# A minibinder on the helix and strand surface of cytidine deaminase

## The starting design and how it sat

The starting design was a 74-residue minibinder that laid three strands against a bacterial cytidine deaminase. All structures and binding outcomes here came from computation, not from experiment.

Target sequence: MEKRARHQLDDEAVAMLDAARVAADFAYAPFSGFSVGAAARTSTGELLTGCNVENSSYGLTICAERVAVFRAIAMGARSIAAIAIFTRTSEPSTPCGACRQVLAEFAGDDLPVYLGCDTDEVLVTTLGALLPRAFRLGHEA

Starting binder sequence: RKYDFNKKFMNFFFSKGGKSFMLEVYKKKDDDGNIIYTLMVLRPKKRPITETAKNEDEAEKLIDKYIEFAKKYV

Computed backbone of the complex, before any changes:
């Protein structure tokens, strides 16, 4: 993972992080107070956002990146070309293992992942770095 | 055209001073098969505003209206 300042990113990455930042303000996180937003770009250029939705039964909580990806799929996409995740914290957070596996269903190891927070610090990585040798059942797309 | 109405979906994001605003624009067909545009104006903890435009001219005016609204809101 590479630490970068926001001004070192290209315009598209900044736009994705800004969309994720806006989405975080819609979060339903009454139990943790941990607000997360995500923006997923499809292979045809659409940018779909999501926010985390907590549940009293924590196993039913849905993370922001899954919400964004599932919205993209519901709109007809079958792959994700990039993802940004924004957390309302003092340093960026990485996605949980379940969310990494969900991303692996719809993207390859080279998927760009941008992780932002309330500071200018951004972590830049790929899905392959976050989830080496991901489990995949293989199928024709 | 100022906006790419060939897309099925467009969105716009605004934030400043702890306030956030999202505008989503969906290209749809009505019951008669005519192309229409639905705008969703979203603000945290506020009831969504929904607008319908019957053509690109109306949609462009509504998008411009809500972009200006967003700039004043945030």
């Amino acid at each position: 993972m590479e630490k970068r300042a926001r001004h070192q990113l290209d315009d598209e990455a900044v736009a994705m992080l800004d969309a994720a930042r806006v989405a975080a303000d819609f979060a339903y996180a009454p139990f943790s107070g941990f607000s997360v937003g995500a923006a997923a770009r499809t292979s045809t250029g659409e940018l779909l956002t999501g926010c985390n939705v907590e549940n009293s039964s924590y196993g039913l909580t849905i993370c922001a990146e899954r919400v964004a990806v599932f919205r993209a799929i519901a709109m007809g996409a079958r792959s994700i070309a990039a993802i940004a995740i924004f957390t309302r914290t003092s340093e960026p957070s990485t996605p949980c293992g379940a969310c990494r596996q969900v991303l692996a269903e719809f993207a390859g190891d080279d998927l760009p992942v941008y992780l932002g927070c309330d500071t200018d610090e951004v972590l830049v990585t790929t899905l392959g770095a976050l989830l080496p040798r991901a489990f995949r059942l293989g199928h024709e797309a | 055209r100022k906006y790419d109405f060939n897309k099925k979906f467009m969105n716009f994001f605004f934030s400043k001073g702890g306030k956030s605003f999202m505008l989503e624009v969906y290209k749809k067909k009505d019951d008669d098969g005519n192309i229409i545009y639905t705008l969703m104006v979203l603000r945290p903890k506020k009831r969504p505003i929904t607008e319908t435009a019957k053509n690109e001219d109306e949609a462009e005016k509504l998008i411009d209206k809500y972009i200006e609204f967003a700039k004043k809101y945030v």

On the binder's first strand, F9 packed on target L48 and M75, and N11 hydrogen-bonded to the backbone of target L47. Binder F13 lay on target A19, V22 and T49, while S15 hydrogen-bonded to target R21.

On the second strand, binder S20 touched target V22 and hydrogen-bonded to D25, and binder M22 covered target V22 and F26. Binder E24 formed a salt bridge with target R71, and binder Y26 hydrogen-bonded to that arginine while resting on M75. Binder L42, on the third strand, and P44, in the following loop, both met target F26, with P44 also touching D25.

Each variant was built on, and compared with, the template, meaning the best design up to that point. Changes always refer to binder residues.

## The first strand and the residues around it

A first look at F9Y, N11Q and F13Y together suggested a large loss in predicted binding. The variant had no reliable pose, so its contacts could not be read. Both phenylalanines had gained hydroxyls over mostly nonpolar target surface, and the amide facing target L47 had been lengthened. Any of these could have spoiled the fit.

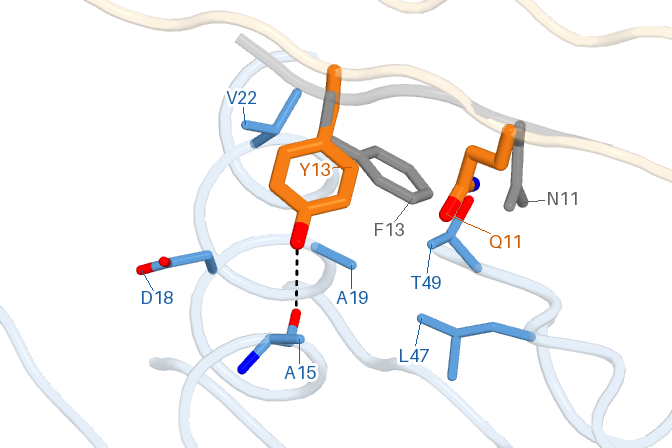
F13Y and N11Q near target A19, V22, L47 and T49, with old side chains gray, new ones orange and target residues blue. Throughout, dashed lines are the polar contacts of just the one model drawn; the text goes by what most predictions agree on, which may be fewer bonds.

R43W, in the loop after the third strand, amounted to a downgrade in predicted binding. Arginine and tryptophan alike only grazed target F26. The large ring gained no real packing, and the contacts did not explain the decline.

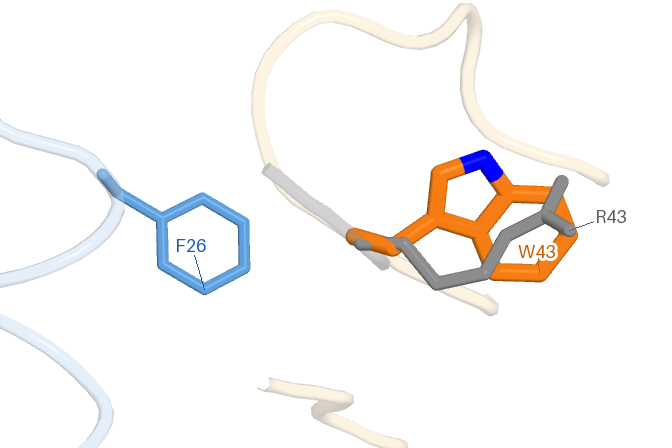
R43W beside target F26.

The binder bearing F9Y, F14H and S20A was predicted to stick far worse than the template, and it found no dependable placement. F14 had only brushed target V22, but alanine at 20 could not keep the serine's hydrogen bond to target D25. Tyrosine again put a polar group near target L48 and M75, though its share of the loss was unknown.

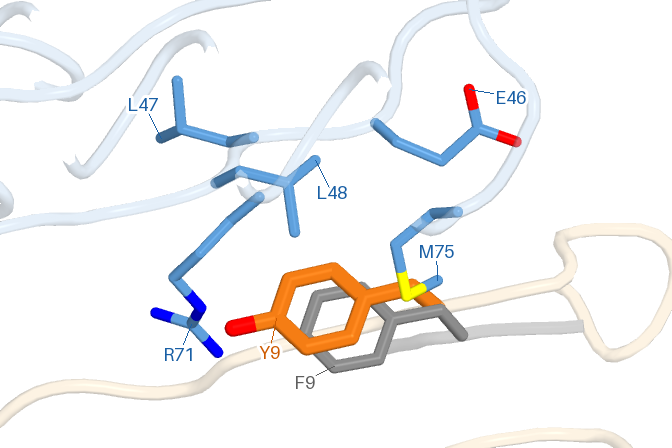
F9Y near target L48, R71 and M75.

With N11D adopted, the target was expected to be held much more weakly, and the pose became uncertain. Asparagine had hydrogen-bonded to the backbone of target L47. Aspartate is nearly the same size but is charged and cannot donate a hydrogen bond, so the likely problem was an unpartnered charge against the target's strand.

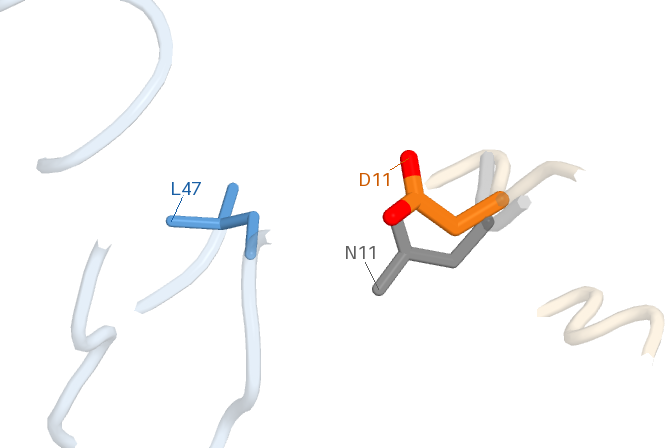
N11D beside target L47.

The modelled grip of the F9Y, L42V and P44L variant was far looser than before, with no trustworthy pose. Besides altering the ring on target L48 and M75, it shortened one side chain on target F26 and replaced the rigid proline beside it. Tyrosine at 9 had featured repeatedly in large losses, but never alone.

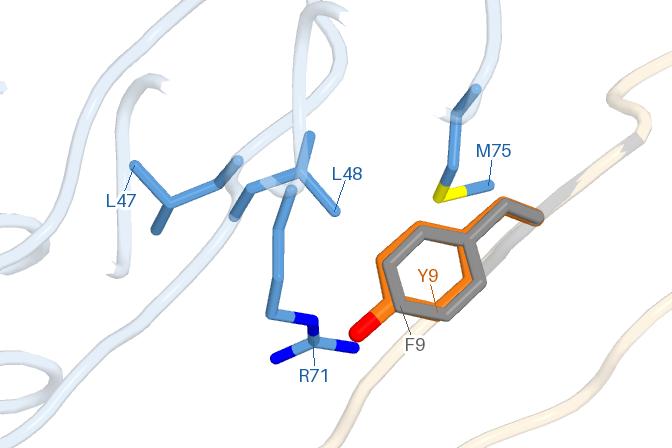
F9Y near target L48, R71 and M75, with the variant laid onto the earlier design's pose.

On a quick reading, F9H with E24Q seemed to hurt predicted binding severely. No convincing complex emerged. Histidine brought a polar ring to target L48 and M75, while glutamine removed the charge that had paired with target R71. Either was a plausible cause.

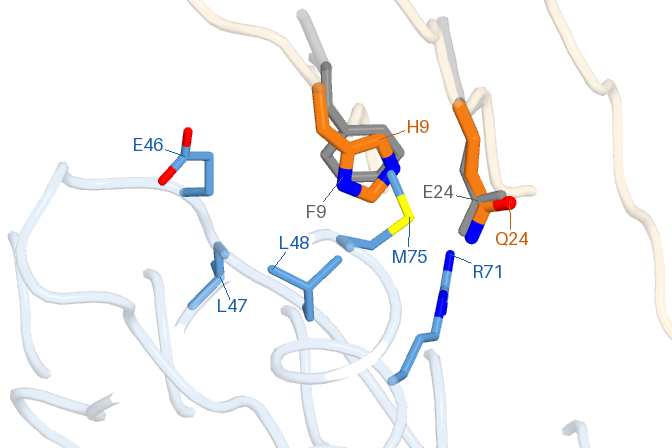
F9H and E24Q near target L48, R71 and M75.

F9V with N11L counted as an upgrade in predicted binding and became the template. Valine kept the packing on target L48 and M75 and added E46. Leucine traded the hydrogen bond to target L47 for packing on that residue, so the bond was dispensable in this setting.

Other contacts shifted too. Binder K8 gained packing and a backbone hydrogen bond with target E46, binder F13 exchanged target T49 for D18, and binder S20 lost touch with target V22. Aliphatic side chains may have let the binder settle closer to the target's strand, although neither change could be credited alone.

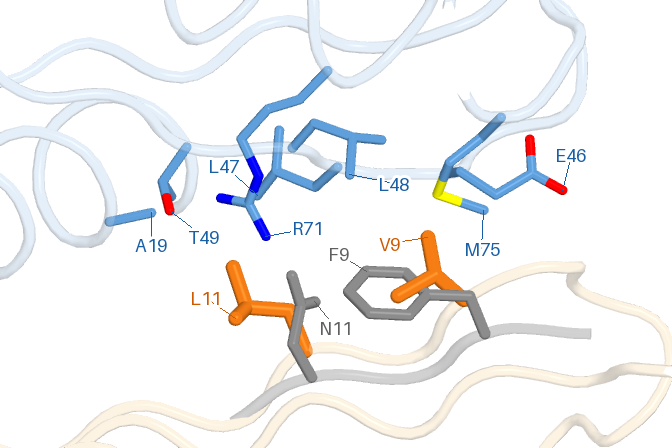
F9V and N11L near target E46, L47, L48 and M75.

## The helix face, from A19 to F26

A binder carrying F13M, F14N and L42M was predicted to adhere far less well than the template, and its position on the target was unresolved. Flexible methionines replaced the ring on target D18, A19 and V22 and the leucine on target F26. Asparagine at 14, a weak strand former, might also have unsettled the binder's sheet.

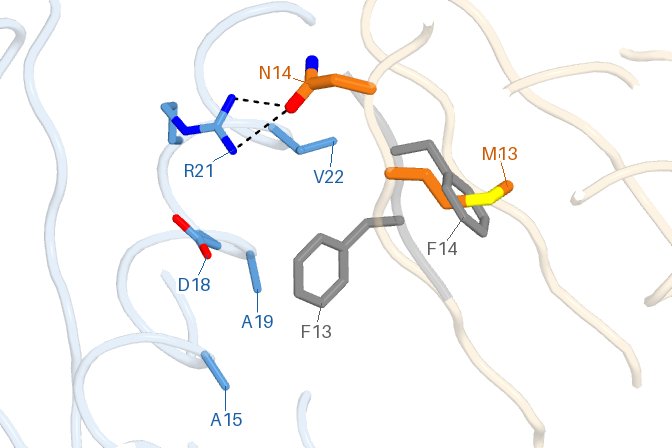
F13M and F14N near target D18, A19 and V22.

Adopting F13V meant the target was expected to be held more tightly, and the change was carried forward. Valine retained the packing on target A19 and V22 while letting go of D18. A compact, strand-favoring side chain apparently suited this patch better than a bulky ring, even though it touched less.

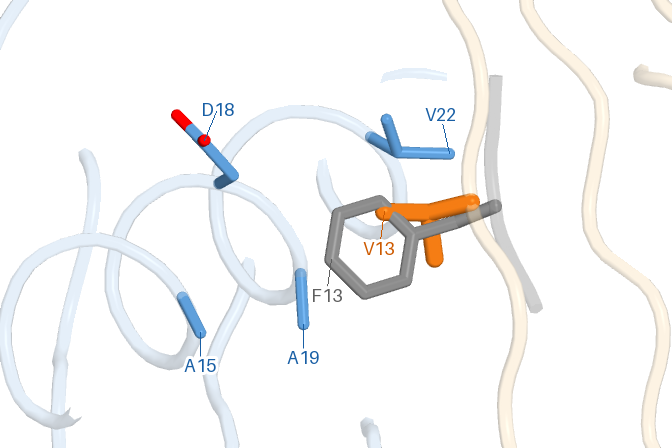
F13V facing target D18, A19 and V22.

The computed grip of the E24D and L42K variant was about the same as before, so the template stayed. The shorter aspartate hardly reached target R71, and the salt bridge was lost. Lysine still packed on target F26 but brought a positive charge near R71. Both looked unfavorable, and the contacts did not explain why they were tolerated.

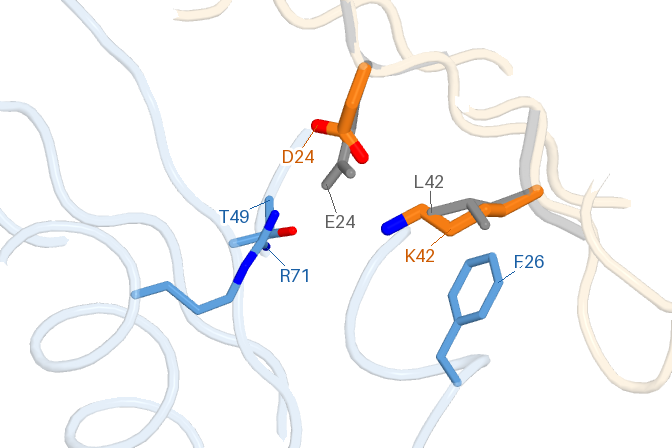
L42K and E24D near target F26 and R71.

## The loop beside target G45 and E46

A quick pass over D4N, K7L and K46E indicated a gain in predicted binding, and all three entered the template. Binder positions 4 and 46 had no steady target contact before or after. At 7, lysine had only skimmed target G45 and E46, whereas leucine packed on both. That made K7L the likeliest contributor, though it was not isolated and the other changes also altered the binder's charges.

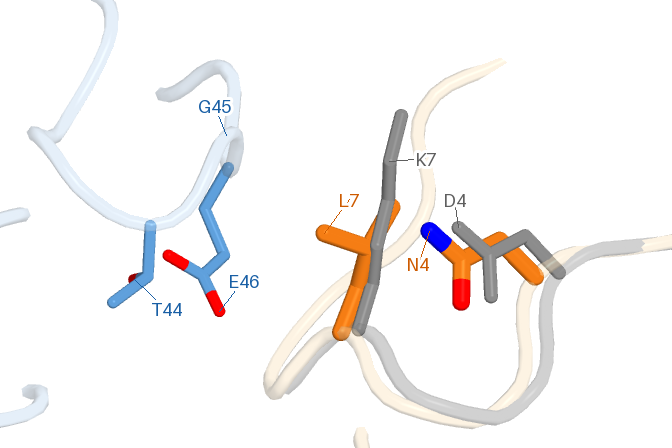
K7L and D4N, with target T44, G45 and E46.

L7V, K8R and P44A together were a steep downgrade in predicted binding. Valine kept target E46 but no longer reached G45. Arginine preserved the lysine's hydrogen bonds to target E46 and the M75 backbone, adding a salt bridge with E46 and packing on M75 and G76. Alanine still touched target D25 and F26.

The richer contacts at 8 therefore did not ensure a better design. Shorter reach at 7 or a floppier loop without the proline may have outweighed them.

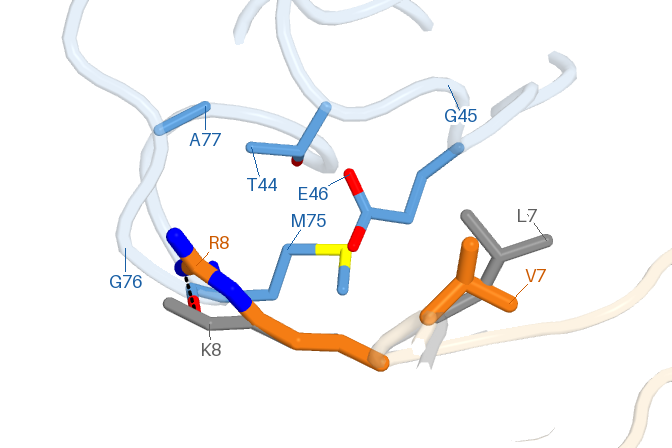
K8R and L7V near target G45, E46, M75 and G76.

## The charged rim and the strand contacts

The binder with S20E and L42R was predicted to stick much worse than the template. Glutamate touched target V22 and D25, but it replaced a hydrogen bond to D25 with a like charge beside it. Arginine stayed on target F26 while approaching target R71. Since lysine at 42 had been tolerated in another pairing, the repulsion at 20 was the stronger suspect.

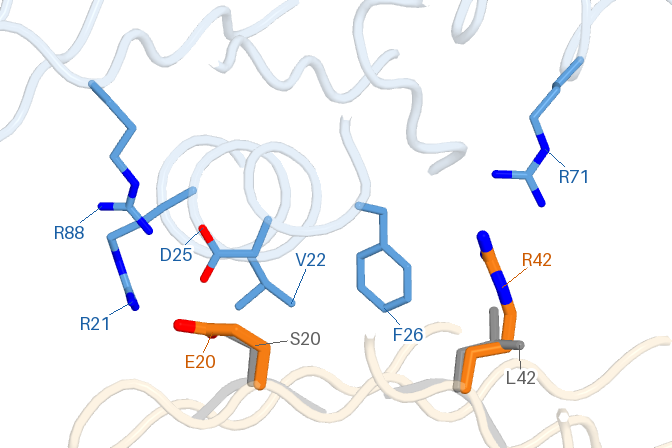
S20E and L42R near target V22, D25, F26 and R71.

With V9A and V13S in place, the modelled hold on the target was far weaker. Alanine kept target E46 and M75 but lost L48. In this template V13 touched target D18 as well as A19 and V22, and serine retained only V22. Binder K8 also lost its hydrogen bond to the backbone of target M75. The smaller side chains probably left the nonpolar patches underfilled.

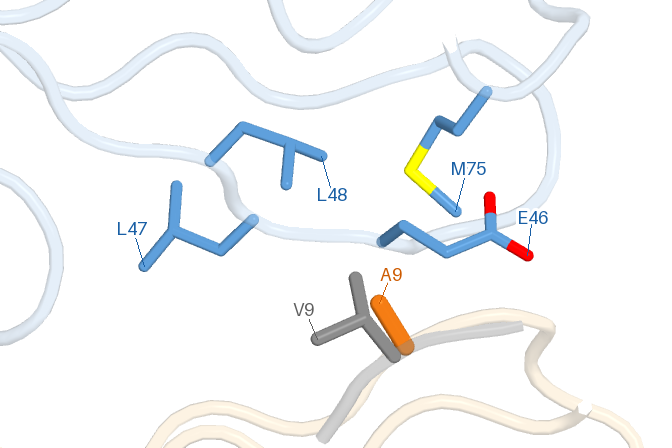
V9A near target E46, L48 and M75.

The S15E and R43H variant's predicted grip was looser than before. Glutamate replaced the serine's hydrogen bond to target R21 with packing there and salt bridges to target R21 and R88, but it also sat near the negative target D25. Histidine, like arginine, scarcely met target F26. Repulsion may have offset the new bridges, or losing R43 may have mattered, as it had with R43W.

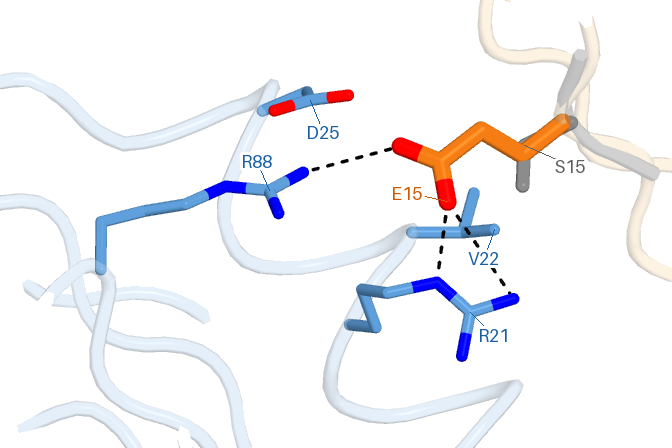
S15E among target R21, D25 and R88.

At a glance, E24F, Y26F and L42I looked very damaging to predicted binding, leaving no credible pose. The phenylalanines removed the carboxylate and hydroxyl that had engaged target R71, while isoleucine reshaped the contact with target F26. Leaving R71 without polar partners was a reasonable, unproven explanation.

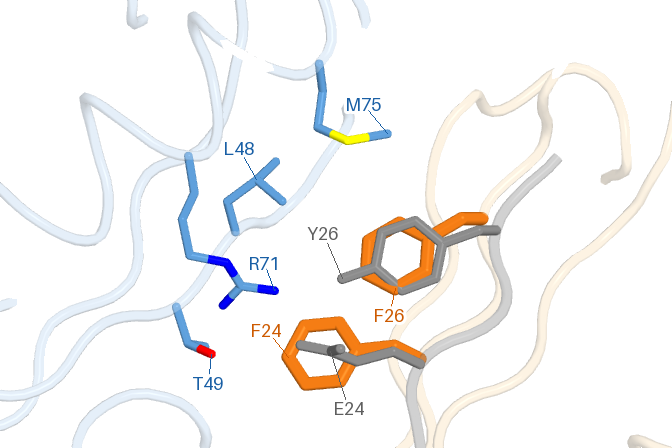
Y26F and E24F near target R71 and M75.

K8P with L11F came out as a major downgrade in predicted binding, and the variant could not be placed with confidence. Proline lacks both a backbone NH and lysine's amine, putting the hydrogen bonds to target E46 and M75 at risk. Phenylalanine may also have been too bulky where leucine had fitted against target L47.

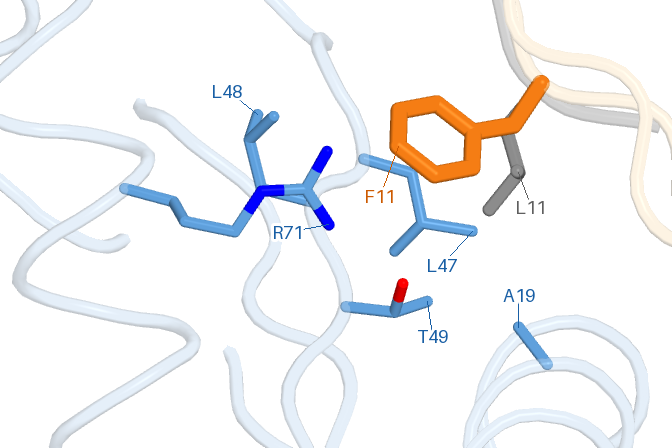
L11F near target A19, L47 and T49.

## What the target wants from a binder

The best design carried D4N, K7L, F9V, N11L, F13V and K46E. It was predicted to bind far better than the starting design, with a confidently modelled interface.

Final binder sequence: RKYNFNLKVMLFVFSKGGKSFMLEVYKKKDDDGNIIYTLMVLRPKERPITETAKNEDEAEKLIDKYIEFAKKYV

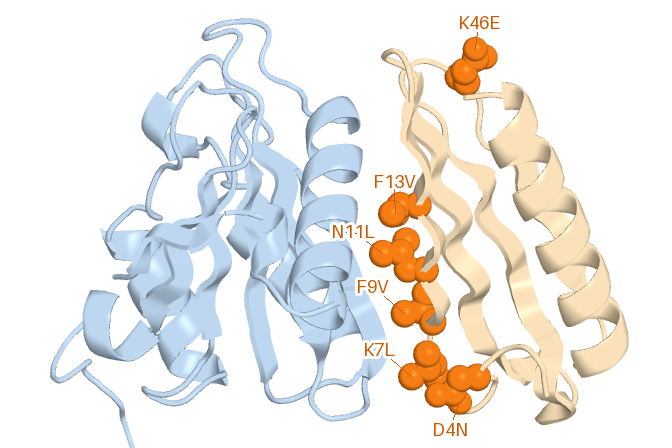
The whole final complex, with the target pale blue, the binder pale orange and side chains that differ from the start as orange spheres.

The predictions favored moderate aliphatic side chains along the binder's first strand and the loop before it. These were L7 on target G45 and E46, V9 on L48 and M75, L11 on L47, and V13 on A19 and V22. Only the valine at 13 was shown to help on its own. Binder K8 tied this stretch down with hydrogen bonds to target E46 and M75.

Around that strip, the favored design kept small, neutral serines at 15 and 20, facing target R21 and D25. Binder M22, never varied, packed on target V22, A23, F26 and T49, while L42 and P44 also covered F26. Binder E24 and Y26 gave target R71 polar partners, although one variant lost the salt bridge with no clear cost.

The predictions argued against aspartate at 11 and tryptophan at 43. With less certainty, because the changes came in groups, they also disfavored polar rings at 9, an aromatic ring at 11, very small residues at 9 and 13, proline at 8, acids near target D25, and wholly nonpolar side chains at 24 and 26.